# Substitutions in a minibinder against a Rhodococcus HIT domain-containing protein

The target was a HIT domain-containing protein from Rhodococcus.

Target sequence: MNETCLLCAEVTGKIELPGGLLAVSNSVVAFHLPEQSIDGRVLRGHSMVSPIRHTPNFGTLTDVEAAKVGQTVTAVSRTLTRLGAESVYVAAIGHSHPHLHVHVIPRWPGVDASVEWFAVRDEPGPHRVDRLGAESFAAEMKRLMLA

Starting binder sequence: SLDSGYFSEEMKKDILSVRAYARANPKLVRKLRKPNGKAVFDSLPDDEKEIVKKFVRTAKKNKHYFGESLENLFKLV

Predicted starting complex, target first:
């Protein structure tokens, strides 16, 4: 494990996440992003799916990890859709951080159509929530994922 | 979050100073974060440029916390 890797700290529980983990398997976790931003807020429902193993990208996943990532991304996306997301974007970028993390990003109703897909994360308004809002929303997601 | 055992006191101080600057200068920081942020930066008085450089370097030192959302800002230094 990389001691300076924030993803490693998040997936192993060294950093508390809003509402804990949304999904846990032997190899993959899902979680709601924390309010780690310059305004201390986060888009409600913006989730991350990540292997527990410190590995940089899809090309370095085992087949078991890859299948579980796919299943987990699907479960999170389905949950966000049930909660009213009009679209759910999935992106693995990872340019600045070498532990694979797959963004799962909801576009909520009312966001202007001209707002680009990745820009929805930063769109001012009621969907950018503080820690308590993230915890509340993560709890709702987790309840639906277990159902 | 910042109160977990993961973040050193130096990291906490840095992250909080970045947030304080952004809160005090919201319009400027928003402009600097856009793709044309370099042009905005270049137009600042020299003393403001040095303050912005310090802010950006502090944020970049902690890029593991702020993630990809600040990548345009990080290009300024």
């Amino acid at each position: 494990m990389n001691e300076t890797c924030l993803l490693c700290a998040e997936v192993t529980g060294k950093i508390e996440l809003p509402g804990g983990l949304l999904a846990v398997s032997n190899s993959v976790v899902a979680f709601h992003l924390p309010e780690q931003s310059i305004d201390g807020r986060v888009l409600r429902g913006h989730s991350m799916v990540s292997p527990i193993r410190h590995t940089p990208n899809f090309g370095t996943l085992t087949d078991v990890e890859a299948a579980k990532v796919g299943q987990t991304v699907t479960a999170v996306s389905r949950t966000l859709t049930r909660l009213g997301a009009e679209s759910v974007y999935v992106a693995a970028i990872g340019h600045s951080h070498p532990h694979l993390h797959v963004h799962v990003i909801p576009r909520w109703p009312g966001v202007d159509a001209s707002v680009e897909w990745f820009a929805v994360r930063d769109e001012p308004g009621p969907h950018r929530v503080d820690r308590l809002g993230a915890e509340s929303f993560a709890a709702e997601m987790k309840r639906l994922m277990l159902a | 979050s910042l109160d977990s055992g993961y973040f050193s006191e130096e990291m906490k101080k840095d992250i909080l100073s970045v947030r304080a600057y952004a809160r005090a200068n919201p319009k400027l920081v928003r402009k600097l974060r856009k793709p044309n942020g370099k042009a905005v930066f270049d137009s600042l008085p020299d003393d403001e440029k040095e303050i912005v450089k310090k802010f950006v370097r502090t944020a970049k030192k902690n890029k593991h916390y702020f993630g990809e959302s600040l990548e345009n800002l990080f290009k300024l230094v």

All structures and outcomes described here were computed predictions, and none was confirmed by experiment.

## 1. Glutamate 68 to isoleucine

When the glutamate 68 to isoleucine variant was compared with the starting sequence, the advantage in predicted binding went to the start. Glu68, in a binder loop, had rested against target Ile93 and formed hydrogen bonds with the target's His103 and Gly94 backbone. An isoleucine side chain cannot form such bonds, which may explain why the variant could not be placed reliably on the target. The starting design remained the parent sequence.

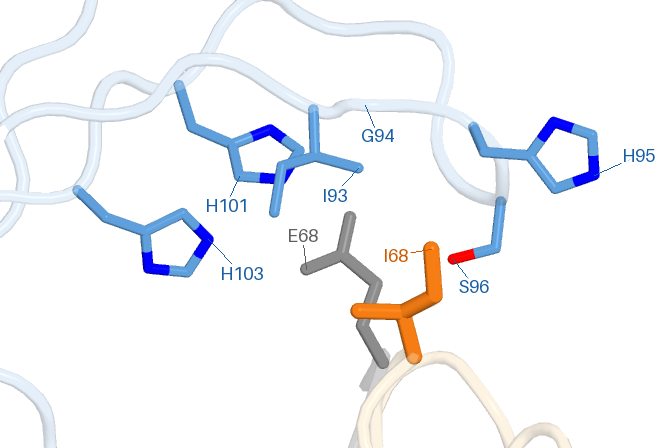
Glutamate 68 (gray) to isoleucine (orange), with the variant laid onto the earlier pose near target Ile93, Gly94, His95 and His103 (blue). Dashes in these pictures mark polar contacts in a single prediction; some don't hold up in repeat predictions, and the text doesn't count them.

## 2. Tyrosine 6 to phenylalanine

The predicted consequence of tyrosine 6 to phenylalanine for complex formation was a gain. Tyr6, in the binder's N-terminal loop, had contacted target Leu6, Ala9 and Ile15. Phe6 kept these partners and also reached target Thr4 and Cys5. In this background, the ring may have settled more closely against the largely nonpolar patch without its hydroxyl.

Elsewhere, binder Ser1, Ser4 and Val18 gained contacts with target Glu16, Ile15 and Ile38, respectively, while binder Arg19 and Glu68 each lost a hydrogen bond. The variant became the parent sequence.

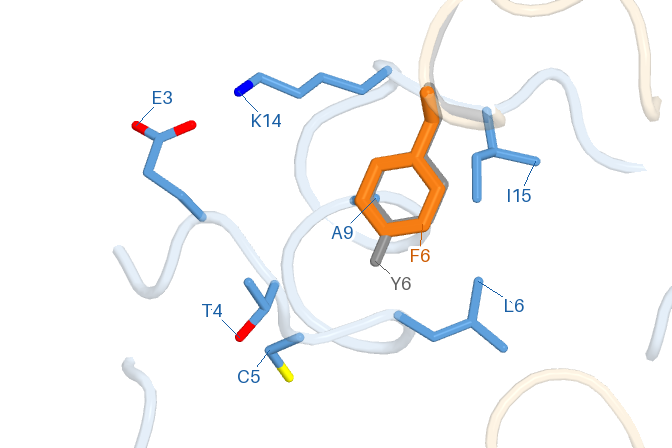
Tyrosine 6 to phenylalanine, with target Thr4, Cys5, Leu6, Ala9 and Ile15.

## 3. Serine 4 to tryptophan

The expected effect of serine 4 to tryptophan on affinity was strongly detrimental. Ser4, in the same binder loop, had lain against target Ile15, whereas the variant yielded no dependable bound arrangement. Although tryptophan can pair well with isoleucine, its large indole ring probably did not fit the space that serine had occupied. Ser4 was retained.

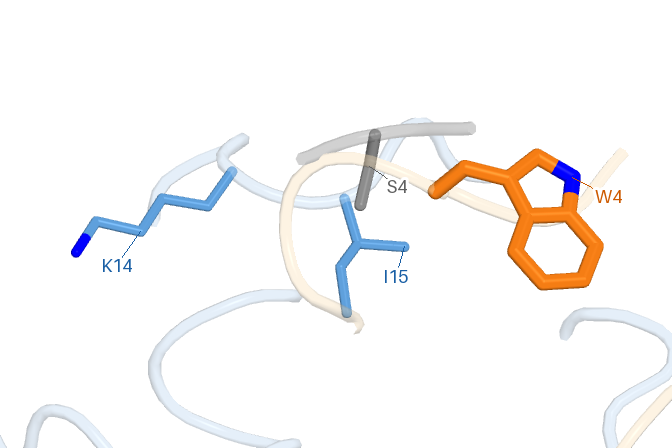
Serine 4 to tryptophan, laid onto the earlier pose beside target Lys14 and Ile15.

## 4. Phenylalanine 7 to methionine

For the phenylalanine 7 to methionine variant, binding was predicted to deteriorate. The binder's loop residue Phe7 had covered target Leu6 and Ile15, but Met7 made no lasting contact. A flat, rigid ring apparently suited these aliphatic side chains better than a flexible chain did. A new hydrogen bond from binder Ser4 to the backbone of target Lys14 was not enough to compensate, and Phe7 stayed.

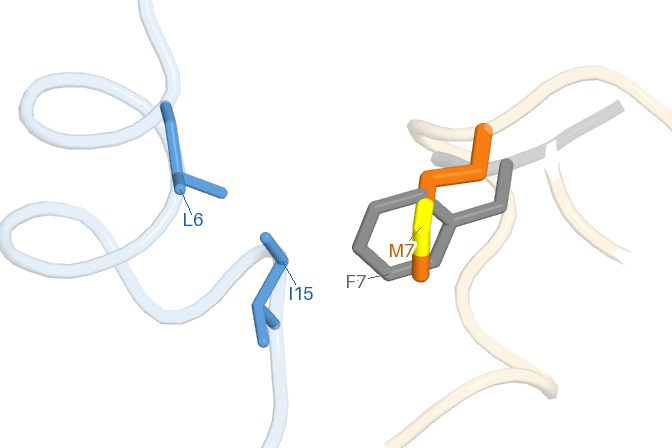
Phenylalanine 7 to methionine, with target Leu6 and Ile15.

## 5. Serine 1 to valine

Between the serine 1 to valine variant and the parent sequence, modelled binding favored the parent. Ser1, at the binder's N-terminus, had shared a backbone-to-backbone hydrogen bond with target Glu16. Val1 instead leaned on target Ile15, Pro34 and Gln36, while binder Ser4 and Phe7 lost their packing against the target. Valine may therefore have found its new partners by drawing the loop out of position. The substitution was discarded.

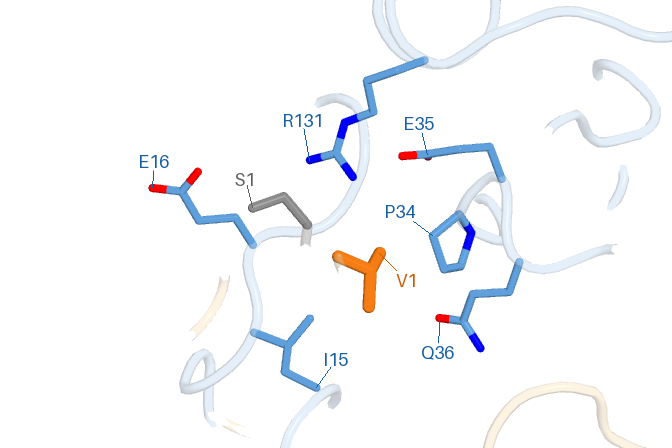
Serine 1 to valine, with target Ile15, Glu16, Pro34 and Gln36.

## 6. Phenylalanine 66 to tyrosine

Changing phenylalanine 66 to tyrosine brought a large predicted gain in complex formation. Both rings, projecting from binder helix 4, lay against target Ser37 and Ile38, and no hydrogen bond to the target appeared for the added hydroxyl. The local contacts thus did not explain the result.

In binder helix 1, however, Arg19, Ala22 and Arg23 all gained contact with target Asp39, suggesting that this helix had become better seated on the target loop. Tyr66 joined Phe6 in the new parent sequence.

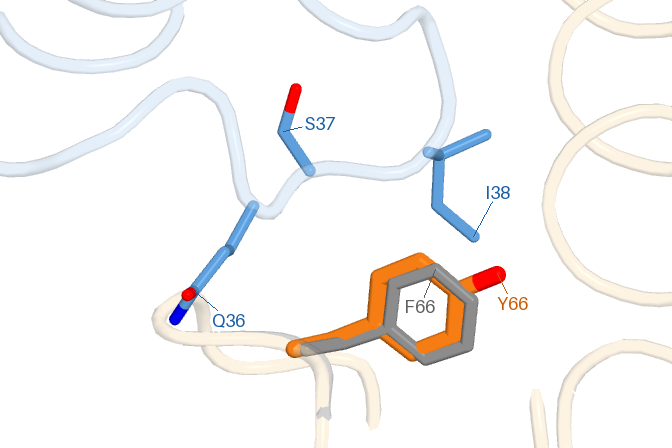
Phenylalanine 66 to tyrosine, with target Gln36, Ser37 and Ile38.

## 7. Alanine 22 to leucine

The effect of alanine 22 to leucine on computed affinity was severely detrimental. Ala22, in binder helix 1, had fitted against target Ile38 and Asp39. With leucine there, no reliable complex was obtained. A methyl group lets a helix approach its partner closely, and the larger branched side chain probably obstructed that approach. The parent sequence kept Ala22.

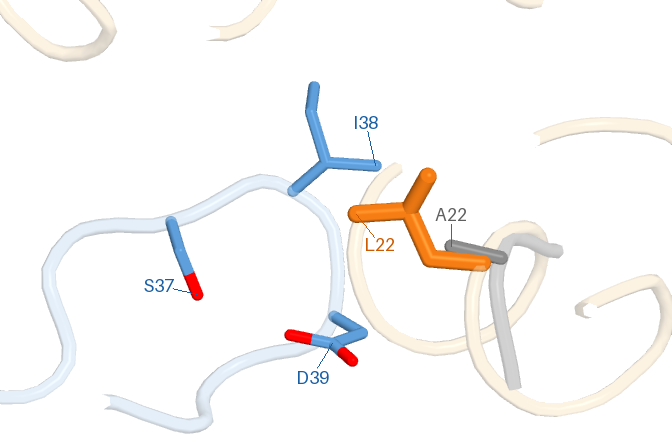
Alanine 22 to leucine, laid onto the earlier pose near target Ser37, Ile38 and Asp39.

## 8. Isoleucine 51 to proline

For the isoleucine 51 to proline variant, predicted binding persisted essentially unchanged. Neither residue at this position in binder helix 4 made a consistent contact with the target. Binder Gly67 and Glu68 lost contacts with the target segment from Gln36 to Ile38, at no evident cost. Proline commonly disrupts helices, so the tie was not evidence that folding would be unaffected. Ile51 was kept.

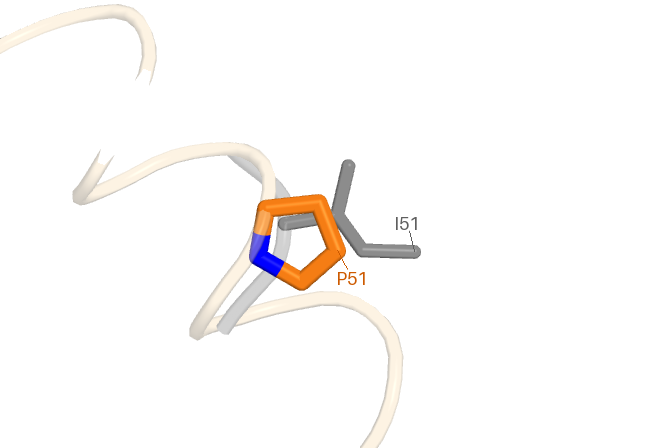
Isoleucine 51 to proline, with no target residue near enough to be drawn.

## 9. Alanine 22 to asparagine

Against the alanine 22 to asparagine variant, the parent sequence held a large advantage in predicted binding. Where binder Ala22 had sat against target Ile38 and Asp39, asparagine left the binding geometry uncertain. Since a polar amide and a nonpolar leucine had both fared badly, excess size was the simplest shared explanation. Ala22 again remained.

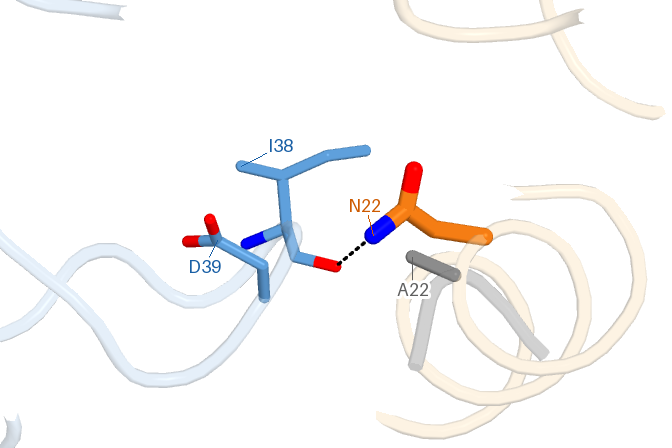
Alanine 22 to asparagine, with target Ile38 and Asp39.

## 10. Serine 1 to glutamate

For serine 1 to glutamate, the computed consequence for complex formation was a loss. Binder Glu1 formed a hydrogen bond with target Gln36 in place of serine's backbone bond to target Glu16, and its negative charge lay close to target Glu35. Binder Tyr65 also lost its backbone hydrogen bond to Gln36. Repulsion may have contributed, but the missing Glu16 bond was a feature shared with the valine variant. Ser1 was retained.

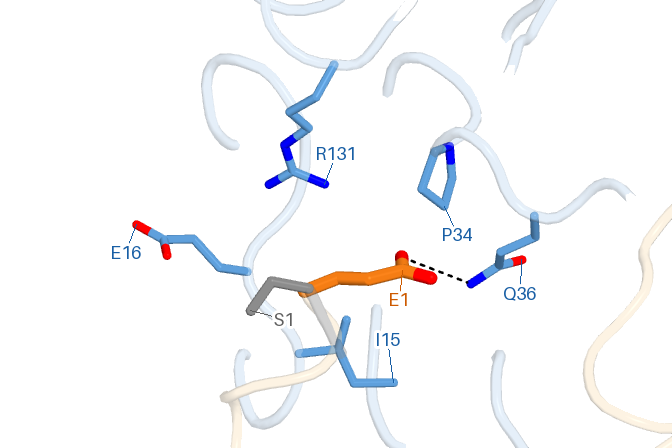
Serine 1 to glutamate, with target Ile15, Glu16, Pro34 and Gln36.

## 11. Arginine 19 to lysine

The predicted effect of arginine 19 to lysine on affinity was highly detrimental. In the parent sequence, Arg19 of binder helix 1 lay along target Asp39 and Gly40, whereas Lys19 only grazed target Ser37. The binder shifted, gaining some contacts but losing those of Ser1, Phe7 and Val18 with target Glu16, Leu6 and Ile38, respectively. Because lysine preserved the positive charge, arginine's reach or flat guanidinium group probably mattered. Arg19 stayed.

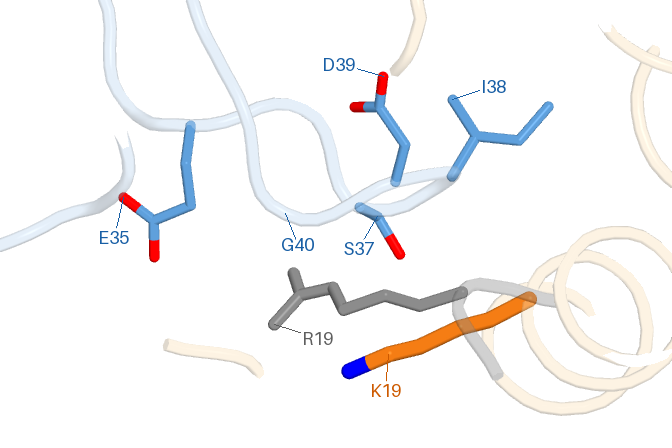
Arginine 19 to lysine, with target Ser37, Ile38, Asp39 and Gly40.

## 12. Glutamate 68 to arginine

With glutamate 68 changed to arginine, binding was expected to deteriorate. In this parent sequence, binder Glu68 touched target Ser37 and hydrogen-bonded to the backbone of target Ile38, although it lay near the like charge of target Asp122. Arg68 exchanged these contacts for a hydrogen bond to target His95, and binder Gly67 lost its backbone bond with target Gln36.

As with isoleucine, removing the negative charge brought no net benefit, perhaps because glutamate's own hydrogen bonding went with it. Glu68 was kept.

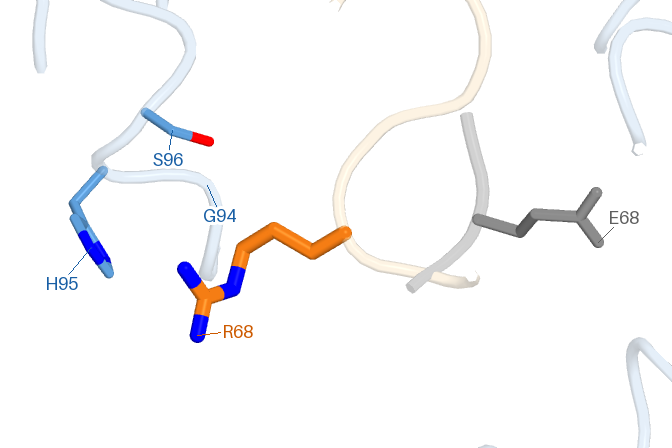
Glutamate 68 to arginine, with the earlier binder laid onto the new pose near target Gly94, His95 and Ser96.

## 13. Serine 69 to glycine

Compared with the parent sequence, the serine 69 to glycine variant had the advantage in modelled binding. Both residues in this binder loop merely brushed target Arg121, so direct contact did not account for the difference. The neighboring binder Glu68 left target Ser37 for target Ile93 and Phe118, while binder Tyr65 and Gly67 lost backbone hydrogen bonds to target Gln36.

Glycine permits backbone angles that are unfavorable for other residues, and it may have let the loop settle more comfortably. The parent sequence now carried Phe6, Tyr66 and Gly69.

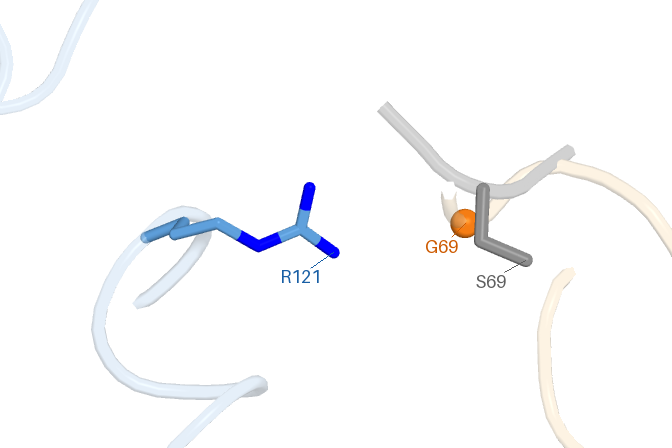
Serine 69 to glycine, with target Arg121.

## 14. Phenylalanine 6 to tyrosine

Returning phenylalanine 6 to tyrosine made no clear difference to predicted complex formation. Binder Tyr6 still touched target Ala9 and Ile15 but no longer reached Thr4, Cys5 or Leu6. Binder Tyr65 regained its backbone hydrogen bond to target Gln36, possibly offsetting the narrower contact. The earlier preference for phenylalanine therefore seemed to depend on the rest of the sequence. Phe6 remained in the parent.

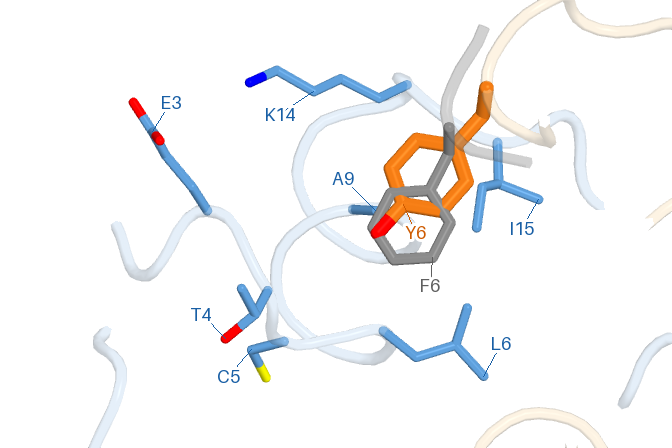
Phenylalanine 6 to tyrosine, with target Thr4, Cys5, Leu6, Ala9 and Ile15.

## 15. Arginine 19 to asparagine

Changing arginine 19 to asparagine was strongly detrimental to modelled affinity. Binder Asn19 kept contact with target Asp39 and formed a backbone-to-backbone hydrogen bond with target Ile38, but lacked arginine's contact with target Gly40. These modest changes did not fully explain so large a decline, although they were consistent with a need for arginine's length and shape. The variant was set aside.

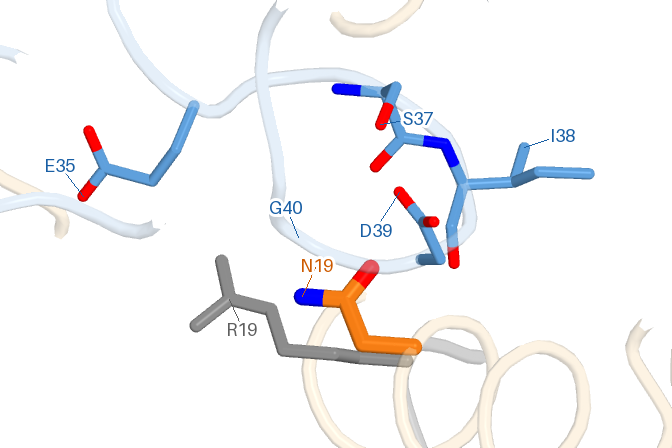
Arginine 19 to asparagine, with target Ile38, Asp39 and Gly40.

## 16. Arginine 30 to lysine

For the arginine 30 to lysine variant, binding was predicted to remain about the same. Arg30, in binder helix 2, had rested on target Pro124, which Lys30 scarcely reached. That contact apparently contributed little, and the exchange that had been so costly at position 19 was tolerated here. The parent sequence was unchanged.

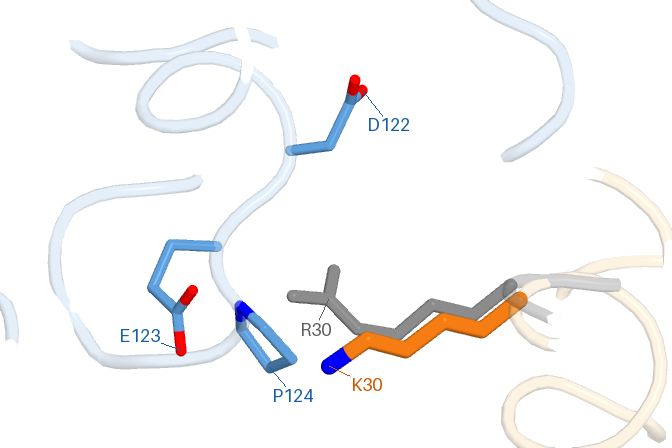
Arginine 30 to lysine, with target Asp122, Glu123 and Pro124.

## 17. Leucine 73 to tryptophan

When leucine 73 to tryptophan was set against the parent sequence, computed binding favored the parent by a wide margin. Leu73, in binder helix 5, had made only glancing contact with target Ile38, yet the variant had no well-defined position on the target. The indole may have crowded the binder residues surrounding Ile38 or disturbed the binder's own packing, but the contacts could not settle this. Leu73 was retained.

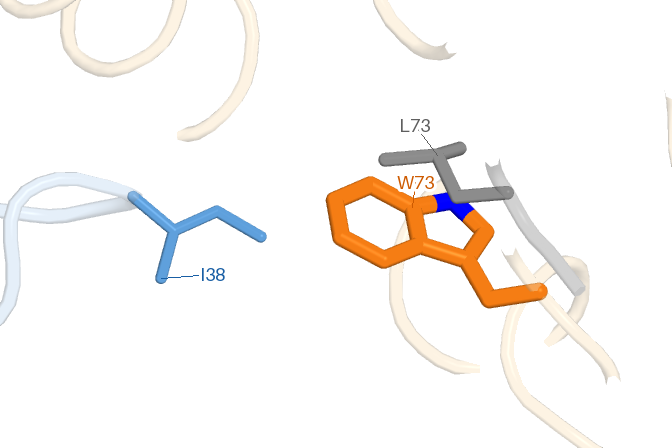
Leucine 73 to tryptophan, with target Ile38.

## 18. Arginine 33 to valine

Arginine 33 to valine had no appreciable consequence for predicted complex formation. Arg33, in binder helix 2, had formed a salt bridge with target Asp122 while lying close to the positive charge of target Arg121. Val33 made no persistent contact. Attraction and repulsion may have roughly cancelled, or a new hydrogen bond from binder Ser4 to the backbone of target Lys14 may have compensated. Arg33 stayed.

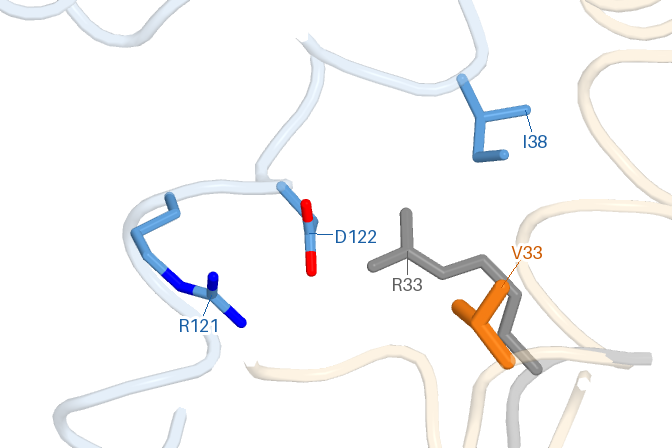
Arginine 33 to valine, with target Ile38, Arg121 and Asp122.

## 19. Arginine 19 to glycine

The expected effect of arginine 19 to glycine on affinity was sharply detrimental. The substitution removed the binder side chain that had lain along target Asp39 and Gly40, and no trustworthy bound arrangement emerged. Glycine may also have loosened helix 1, but the similar outcomes with lysine and asparagine pointed to the loss of arginine itself. Arg19 was kept.

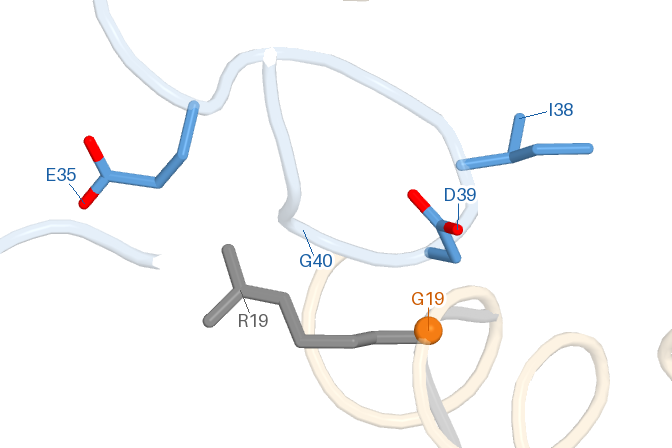
Arginine 19 to glycine, laid onto the earlier pose near target Glu35, Ile38, Asp39 and Gly40.

## The final design and the target's preferences

The best design overall was variant 13, which combined tyrosine 6 to phenylalanine, phenylalanine 66 to tyrosine and serine 69 to glycine. Its predicted binding was far better than that of the start, and its interface was modelled with confidence.

Final binder sequence: SLDSGFFSEEMKKDILSVRAYARANPKLVRKLRKPNGKAVFDSLPDDEKEIVKKFVRTAKKNKHYYGEGLENLFKLV

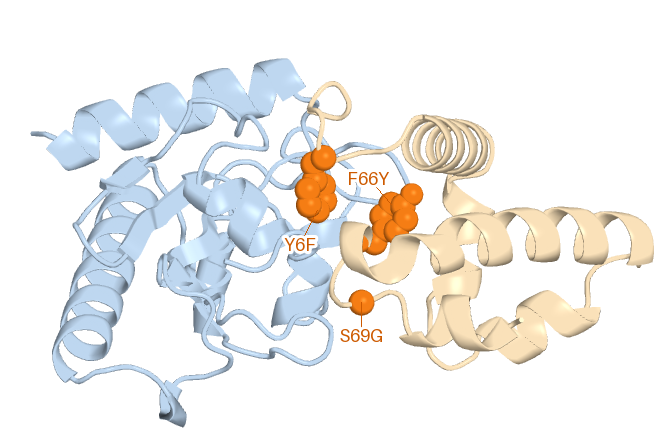
The final complex, with the target in pale blue, the binder in pale orange and the side chains that differ from the start as orange spheres.

The predictions favored a binder fitted closely around the target loop from Gln36 to Arg41. Binder Val18, Ala22, Phe55, Tyr66 and Leu70 gave target Ile38 a largely nonpolar surround, while binder Arg19 and Arg23 engaged target Asp39 and Gly40. The strongest preferences in this region were for arginine at position 19, a small alanine at 22, tyrosine over phenylalanine at 66 and leucine over tryptophan at 73.

At the target patch formed by Leu6, Ala9 and Ile15, the predictions favored aromatic rings at binder positions 6 and 7, with tyrosine matching phenylalanine at 6 in the final background. Serine was preferred at binder positions 1 and 4, the former making a backbone hydrogen bond with target Glu16. In the binder loop after helix 4, glutamate at 68 and glycine at 69 fared best among the residues tried, whereas positions 30, 33 and 51 each tolerated their one substitution. The changes the predictions most clearly argued against were added bulk at binder positions 4, 22 and 73 and replacement of Arg19, even by lysine.